# Designing a minibinder against virulence-associated protein A'

The target is virulence-associated protein A' from Dichelobacter nodosus, the bacterium behind footrot in sheep. The binding site combines a helical surface, which offers nonpolar and charged side chains, with loops that include a stretch near the amino terminus. All structures and binding effects described here are computed, not measured.

Target sequence, possibly a single domain of the protein: MAPQRMKNPPHPGLLIKSDLDGLGINITEAAKALDVTRAALSEIINGKRGISAKMAWKLSKAFTNSDPEFWLALQAKYDLSQVGEQCADKVRVLWQPSSLDNEGIEVNSSENKVK

Starting binder, with 68 residues and three helices: SNYEDYTDEEIEQIARDYLLSLIKGGMTIAGAQLHVILYLYIKPGIEDEEIMKRAWDKVAKEVKEELQ

Structure prediction before any mutation:
């Protein structure tokens, strides 16, 4: 069976909710611990608001086995999954590396050497 | 680095260490599943869901048996 890639990473709020449930901590207590309003935390948990850099720092302090880069990367993966590659279907390639198909002859239209 | 540099055993060890840290912090094994899978997805960069779930299933079983 061919390996499968994660196609629909969850919103980071789902992980926060899962972690709180795993610890037996309710949202009101979590909001106090994170120094955010309950409403703000609820919006993140419900997928209505993403993880900011400030929130990533707060989460990393509250969940010391995480770092802010973890939360931001998860948000970035989620954001990309929501848009998909088709958003760029009309984008023109501006640059690409040299092709190896030219058997070692490097062809770059912007940089031809003349002796 | 990316996940092509990791053996199955290395992936399992990463998952085990992380699971044990979550359990030490008060999570149940079942409650930690999503966090461990997403940790593998983000930190070592394992994007293959079957590899991650296989590692999780093995590690969760082993840890449960050790805690009994």
């Amino acid at each position: 069976m061919a390996p499968q890639r994660m196609k629909n990473p969850p919103h980071p709020g789902l992980l926060i909710k899962s972690d709180l449930d795993g610890l037996g901590i309710n949202i009101t207590e979590a909001a106090k611990a994170l120094d955010v309003t309950r409403a703000a935390l609820s919006e993140i948990i419900n997928g209505k608001r993403g993880i900011s850099a400030k929130m990533a720092w707060k989460l990393s302090k509250a969940f010391t086995n995480s770092d802010p880069e973890f939360w931001l990367a998860l948000q970035a993966k989620y954001d990309l999954s929501q848009v998909g590659e088709q958003c760029a279907d009309k984008v023109r390639v501006l640059w690409q590396p040299s092709s190896l198909d030219n058997e070692g002859i490097e062809v770059n239209s912007s940089e031809n050497k003349v002796k | 680095s990316n996940y092509e540099d990791y053996t199955d055993e290395e992936i399992e060890q990463i998952a085990r260490d992380y699971l044990l840290s979550l359990i030490k912090g008060g999570m149940t094994i079942a409650g930690a599943q999503l966090h461990v899978i997403l940790y593998l997805y983000i930190k070592p960069g394992i994007e293959d869901e079957e590899i991650m779930k296989r590692a999780w299933d093995k590690v969760a079983k082993e840890v449960k048996e050790e805690l009994q």

The binder's second helix initially lies against target Leu14, Leu15, Phe70 and Leu74, and the loop after it runs alongside target Pro3 to Met6. Each design edits the template, meaning the best binder so far.

## Design 1

The edits are Leu22Ile, Tyr41Phe, Asp48Tyr and Glu49Leu. Binder Leu22 grazes target Asn65, Tyr41 rests on target Met6, Pro9 and Lys77, and Asp48 and Glu49 hydrogen-bond to the backbone of target Gln4.

Versus the template, this design is predicted to bind far worse. No reliable complex emerges. Replacing both acids with nonpolar bulk may disturb the pairing with the target's loop, but any of the edits could be responsible.

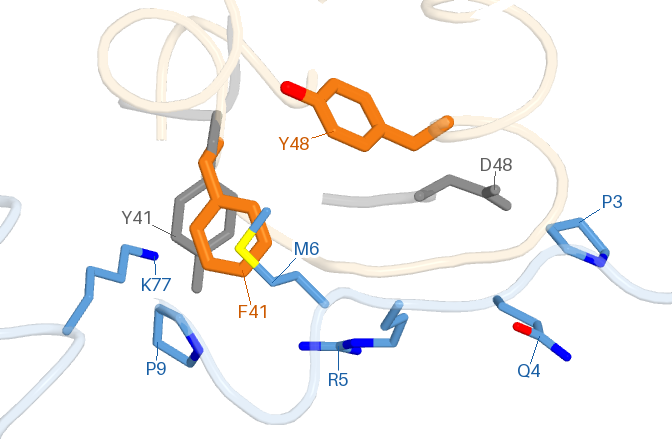
Tyr41Phe and Asp48Tyr overlaid on the template's pose near target Gln4, Met6, Pro9 and Lys77, with old side chains gray, new ones orange and target residues blue. Throughout, dashed lines are the polar contacts of just the one model drawn; the description keeps to bonds found in a majority of the models.

## Design 2

His35Gln is paired with Glu47Met. Binder His35 contacts target Leu15 and hydrogen-bonds to Asp19, while Glu47 forms salt bridges with target Arg5 and Lys77.

When these edits are modeled, the complex is greatly destabilized, and the binder's placement becomes uncertain. Methionine cannot form salt bridges, which is one plausible cause, although Gln35 may also contribute.

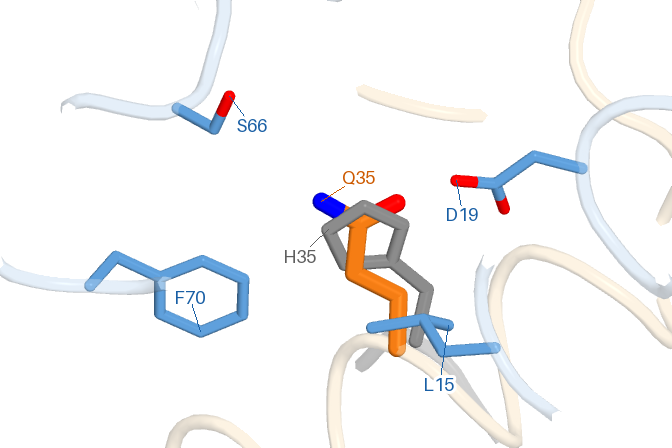
His35Gln with target Leu15, Asp19 and Phe70.

## Design 3

Here the edits are Tyr18His and His35Asn. Binder Tyr18 lies against target Asn65 and hydrogen-bonds to its backbone; His35 engages target Leu15 and Asp19.

Predicted binding after these edits is much stronger, and this design becomes the template. His18 only brushes Asn65, while Asn35 keeps the Leu15 contact and the Asp19 hydrogen bond. Binder Tyr3 and Glu47 gain packing against target Pro3 and Arg5, respectively. The smaller side chains may let the binder seat better, though neither edit can be credited alone.

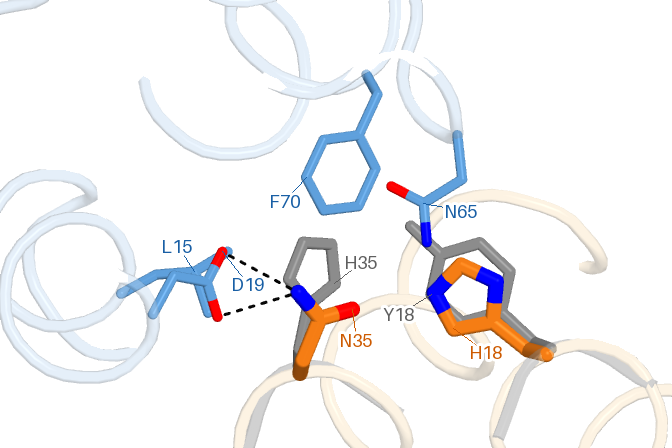
His35Asn and Tyr18His with target Leu15, Asp19, Asn65 and Phe70.

## Design 4

This design combines Gly26Pro, Leu34Gln, Lys43Gln and Glu49Ile. Binder Gly26 skims target Gly22 and Leu23, and Leu34 covers target Leu14, Leu15 and Ser18. Lys43 pairs with target Asp67, while Glu49 touches target Met6 and hydrogen-bonds to the Lys7 backbone.

Versus the template, it is expected to bind far worse. Pro26 meets Leu23, but Gln34 retains only Leu15, and both the Asp67 salt bridge and the Lys7 hydrogen bond disappear. Reduced nonpolar coverage and lost polar partners probably add up.

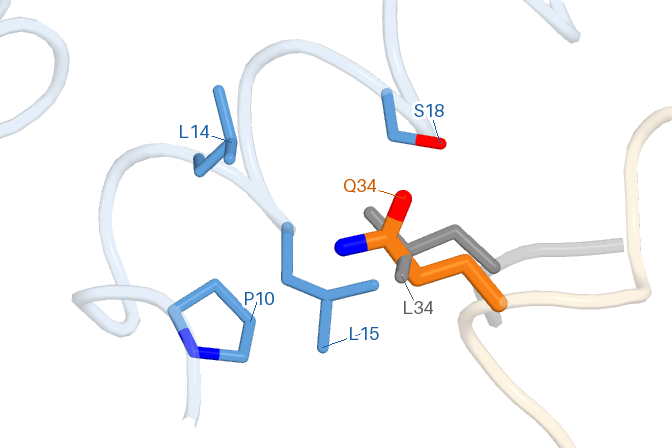
Leu34Gln with target Leu14, Leu15 and Ser18.

## Design 5

The edits are Tyr3Asp, Leu34Arg, Leu38Met and Tyr41Ser. In the template, Tyr3 touches target Pro3, Leu34 covers target Leu14, Leu15 and Ser18, Leu38 sits against target Pro10, Leu15 and Leu74, and Tyr41 spans target Met6, Pro9 and Lys77.

In the model, the complex is strongly destabilized. Arg34 and Met38 keep their predecessors' neighbors, but Ser41 makes only a backbone hydrogen bond to Lys77. Asp3 loses contact, and binder Lys43 loses its salt bridge. Removing the ring at 41 and placing a charge beside the target's leucines are both likely costs.

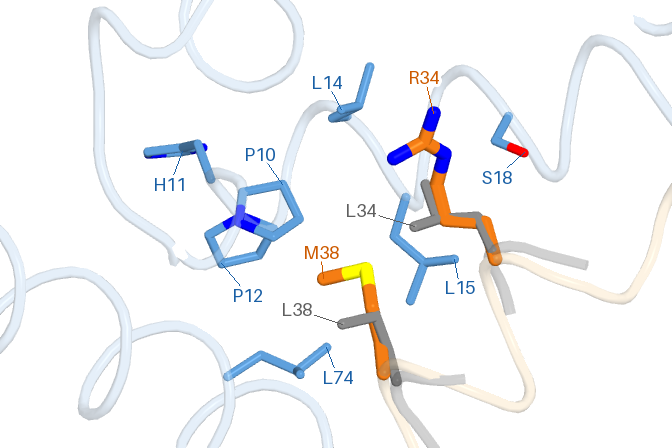
Leu38Met and Leu34Arg with target Pro10, Leu14, Leu15, Ser18 and Leu74.

## Design 6

Ser21His, Met27Asn, Glu49Val and Met52Phe are made together. Binder Ser21 hydrogen-bonds to target Asn65, and Met27 lies across target Asp19 and Leu23. Glu49 and Met52 flank target Met6, with Glu49 also bonding to the Lys7 backbone.

Computed binding after these edits is much weaker, with no dependable docking arrangement. Short, polar asparagine may be a poor substitute for methionine beside Leu23, but its effect cannot be separated from the others.

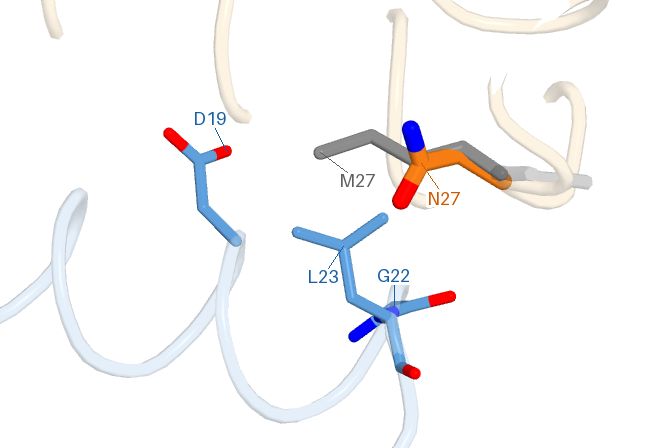
Met27Asn overlaid on the template's pose with target Asp19, Gly22 and Leu23.

## Design 7

The edits are Leu34Met, Ile37Leu, Tyr41Asp and Glu47Pro. Binder Leu34 and Tyr41 hold the contacts described in Design 5, Ile37 has no consistent partner, and Glu47 rests on target Arg5 while pairing with Lys77.

Versus the template, this design is predicted to bind far worse, and its orientation is unresolved. Aspartate lacks tyrosine's broad face, while proline removes a charge and constrains the loop. Either could undermine the region around target Lys77.

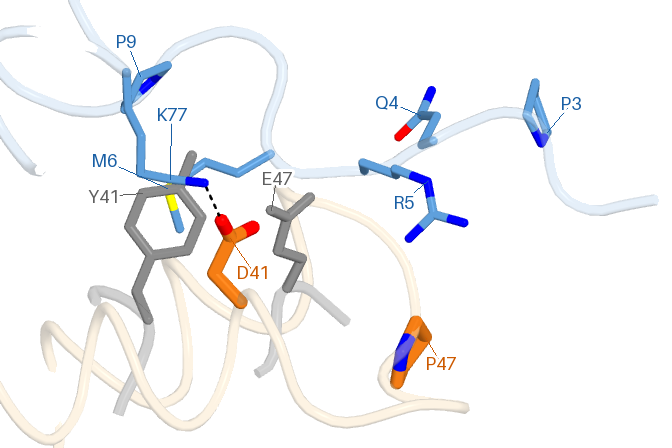
Tyr41Asp and Glu47Pro with target Arg5, Met6, Pro9 and Lys77.

## Design 8

Tyr3Gln accompanies Ser21Ala. Binder Tyr3 touches target Pro3, and Ser21 hydrogen-bonds to target Asn65.

When the pair is modeled, the complex is destabilized. Neither new residue holds a contact. Binder Glu49 gains a backbone hydrogen bond with target Gln4, but Lys43 loses target Asp67 and Glu47 loses its packing on target Arg5. These indirect changes may matter as much as the missing serine hydroxyl.

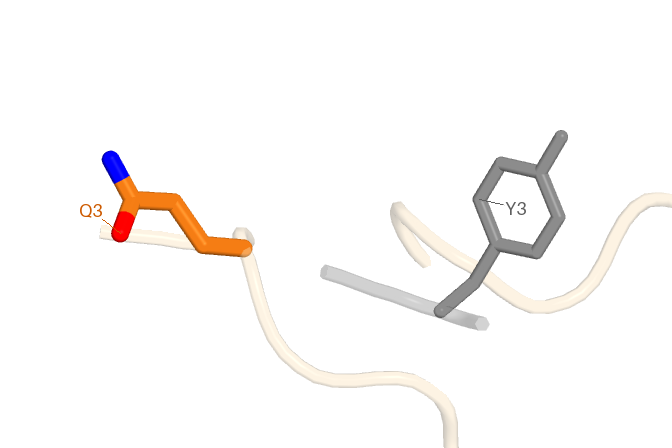
Tyr3Gln, with the template overlaid on the new pose and no target residue near enough to draw.

## Design 9

His18Tyr restores the starting residue and is combined with Asn35Arg. Binder His18 grazes target Asn65; Asn35 touches target Leu15 and hydrogen-bonds to Asp19.

Predicted binding after these edits is weaker, so the template stands. Yet Tyr18 recovers its hydrogen bond to the Asn65 backbone, and Arg35 forms a salt bridge with Asp19. The contacts do not explain the loss, although arginine may pay a price for ordering and partly burying a long, charged side chain.

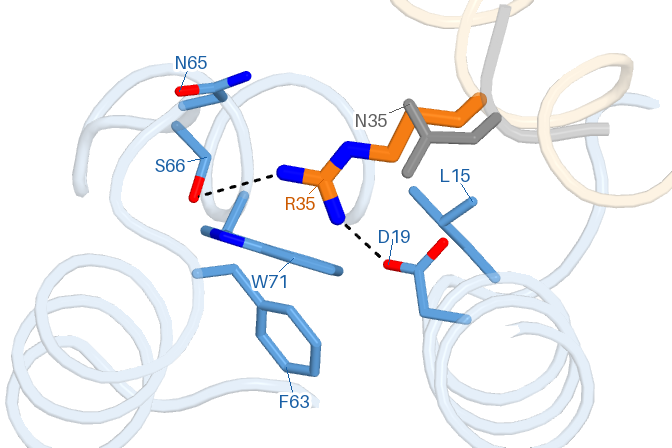
Asn35Arg with target Leu15, Asp19, Phe63 and Trp71.

## Design 10

The edits are Glu4Gly, Asp5Asn and Pro44His. Binder Glu4 brushes target Pro3, while Asp5 and Pro44 have no persistent target partners.

Versus the template, this design is predicted to bind better, and it becomes the new template. None of the new residues holds a target contact, and binder Tyr3, Tyr41 and Glu47 lose packing on target Pro3, Pro9 and Arg5, respectively. The interface offers no explanation; altered charge or backbone flexibility might be involved.

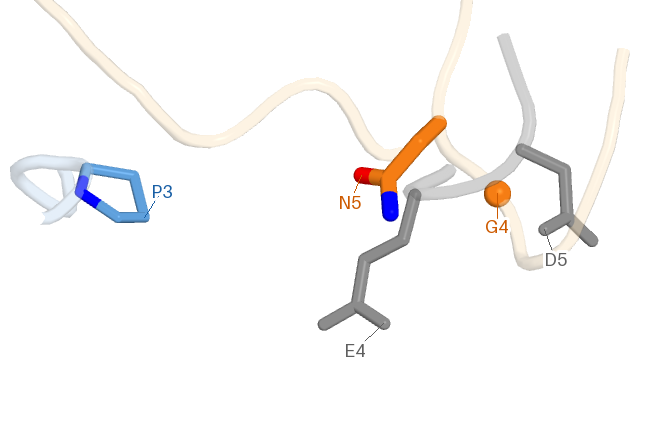
Glu4Gly and Asp5Asn with target Pro3.

## Design 11

This design combines Tyr3Asp, Ile11Val, Gln33Asn and Glu62Lys. None of the four old residues consistently touches the target.

When these edits are modeled, the complex is stabilized, and all four are carried forward. Asp3 grazes target Gln4, the others stay clear of the target, and binder Tyr41 regains target Pro9. The benefit may be an indirect adjustment of fit. Tyr3Asp also appears in Design 5, a reminder that a group's outcome is not a verdict on each member.

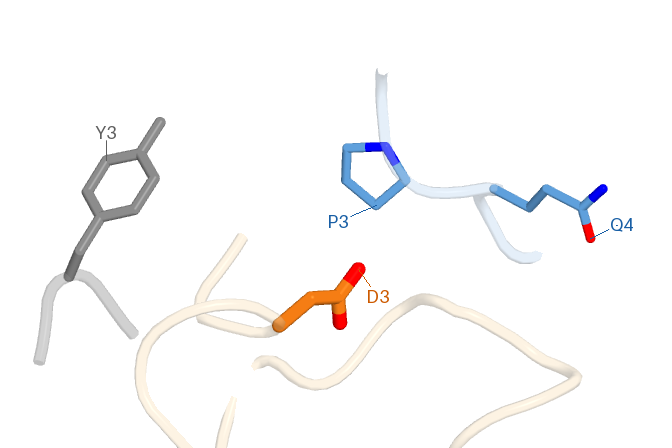
Tyr3Asp, with the template overlaid on the new pose, near target Pro3 and Gln4.

## Design 12

The edits are Asp3Leu, Tyr41Phe, Glu50Gln and Met52Tyr. Binder Asp3 and Met52 lightly touch target Gln4 and Met6, respectively. Tyr41 spans target Met6, Pro9 and Lys77, and Glu50 has no regular partner.

Expected binding after these edits is weaker. Leu3 loses contact, Gln50 skims Gln4 and Tyr52 settles against Met6. However, Phe41 no longer reaches Pro9, and binder Glu49 loses Met6. Tyrosine's extra reach at 41 may be useful, or the new ring at 52 may displace its neighbors.

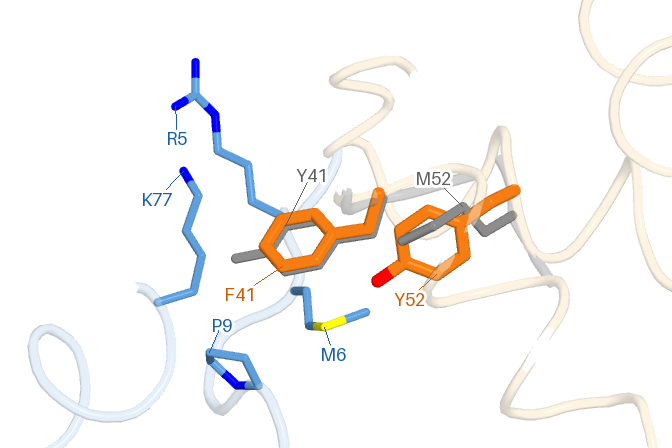
Tyr41Phe and Met52Tyr with target Arg5, Met6, Pro9 and Lys77.

## Design 13

Ser21Gln is paired with Gly26Tyr. In this template, Ser21 only brushes target Asn65, and Gly26 skims target Gly22 and Leu23.

Versus the template, the pair is predicted to bind worse. Both larger side chains make the same marginal contacts as before, leaving the loss unexplained. Glycine may permit a loop shape that tyrosine adopts less readily.

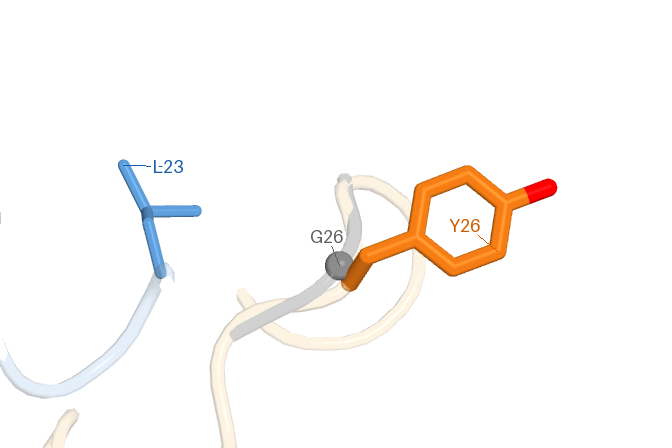
Gly26Tyr with target Leu23.

## Design 14

The edits are Asp3Asn, His18Phe and Asn35His. Binder Asp3 and His18 graze target Gln4 and Asn65, respectively, while Asn35 contacts target Leu15 and hydrogen-bonds to Asp19.

The modeled complex is destabilized. Asn3 loses contact, Phe18 leans on Asn65, and His35 keeps the Asp19 bond while reaching target Phe70. Binder Ser21 also bonds to Asn65. However, Tyr41 loses target Pro9 and Glu47 loses its salt bridge with target Lys77. Added bulk in one region may shift the binder at another's expense.

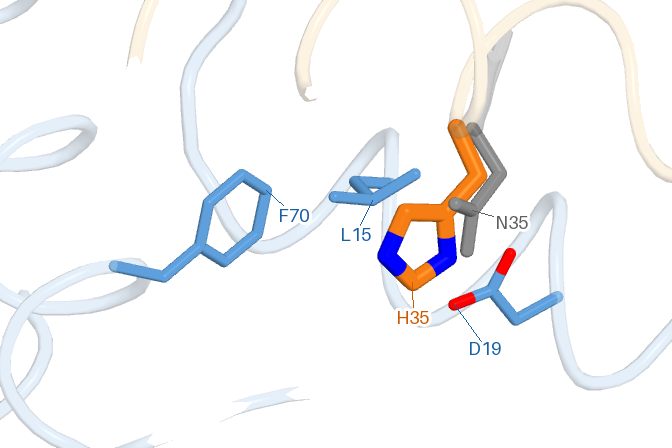
Asn35His with target Leu15, Asp19 and Phe70.

## Design 15

Asn35Lys accompanies Asp48Asn. Binder Asn35 engages target Leu15 and Asp19, and Asp48 lightly touches target Pro3 and Gln4.

Predicted binding after these edits is much weaker. Nevertheless, Lys35 forms a salt bridge with Asp19, Asn48 rests on Gln4, and binder Glu49 gains a backbone hydrogen bond to Gln4. As in Design 9, the contacts look favorable. Stripping water from a charge at 35 may cost more than the salt bridge returns, though neutralizing Asp48 could also matter.

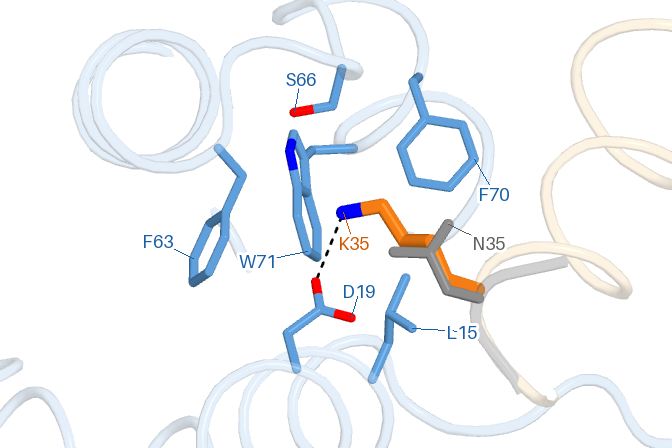
Asn35Lys with target Leu15, Asp19, Phe70 and Trp71.

## Design 16

The edits are Leu38Glu, Tyr41Gln, Glu47Asp and Asp48Phe. Binder Leu38 nestles among target Met6, Pro10, Leu15 and Leu74, with Tyr41 alongside on Met6, Pro9 and Lys77. Glu47 bonds to the target Met6 backbone and pairs with Lys77, while Asp48 grazes target Pro3 and Gln4.

Versus the template, this design is predicted to bind far worse, and no credible complex forms. A carboxylate in the nonpolar surroundings of position 38 is a likely cause, perhaps compounded by losing the ring at 41 and shortening the acid at 47.

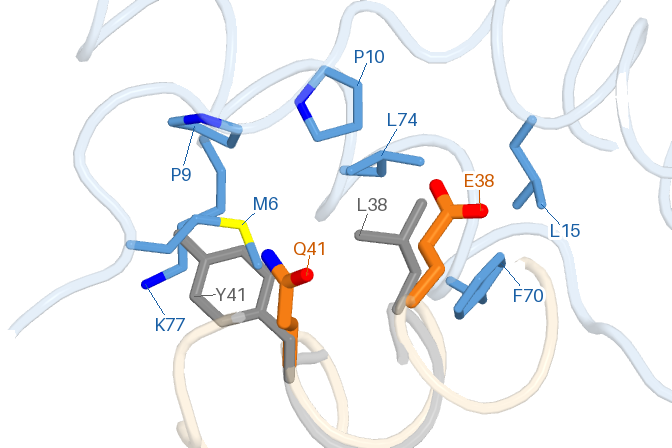
Leu38Glu and Tyr41Gln overlaid on the template's pose with target Met6, Pro10, Leu15, Leu74 and Lys77.

## The resulting binder

Design 11 is the best overall, with a confidently modeled interface and much stronger predicted binding than the start. It carries Tyr3Asp, Glu4Gly, Asp5Asn, Ile11Val, Tyr18His, Gln33Asn, His35Asn, Pro44His and Glu62Lys.

Final sequence: SNDGNYTDEEVEQIARDHLLSLIKGGMTIAGANLNVILYLYIKHGIEDEEIMKRAWDKVAKKVKEELQ

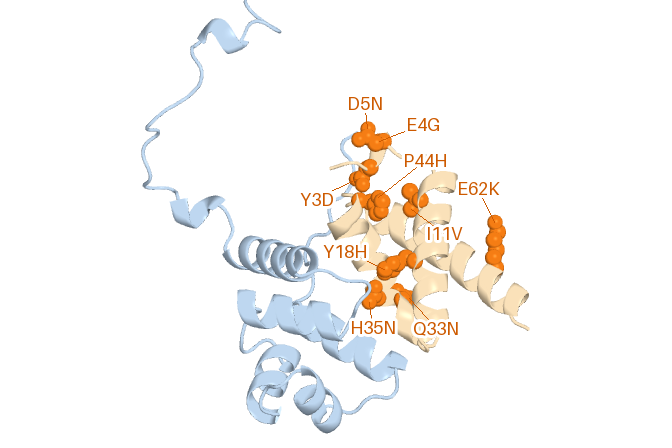
The final complex, with the target pale blue, the binder pale orange and side chains that differ from the start as orange spheres.

## What this target wants from a binder

The predictions favor a nonpolar face on the binder's second helix: Leu34 against target Leu14 and Leu15, Leu38 among target Met6, Pro10, Leu15 and Leu74, and Tyr41 across target Met6, Pro9 and Lys77. Binder Ile42, which is never edited, covers target Phe70, Ala73 and Leu74. In the preceding loop, Met27 lies against target Leu23, and Thr28 makes a backbone hydrogen bond with target Gly22.

Around this core, the models favor a compact, neutral hydrogen-bond donor at 35, asparagine, facing target Asp19, together with histidine at 18. They also favor retaining Lys43 opposite target Asp67, Glu47 opposite target Lys77 with its backbone bonded to Met6, and Glu49 beside Met6.

Because edits always come in groups, these preferences are inferences. The predictions argue against polar or charged replacements at 27, 34 and 38, replacing Tyr41 or Glu47, and adding bulk at 18, 21 or 26. They also discourage a long cation at 35, even when it forms a salt bridge with target Asp19.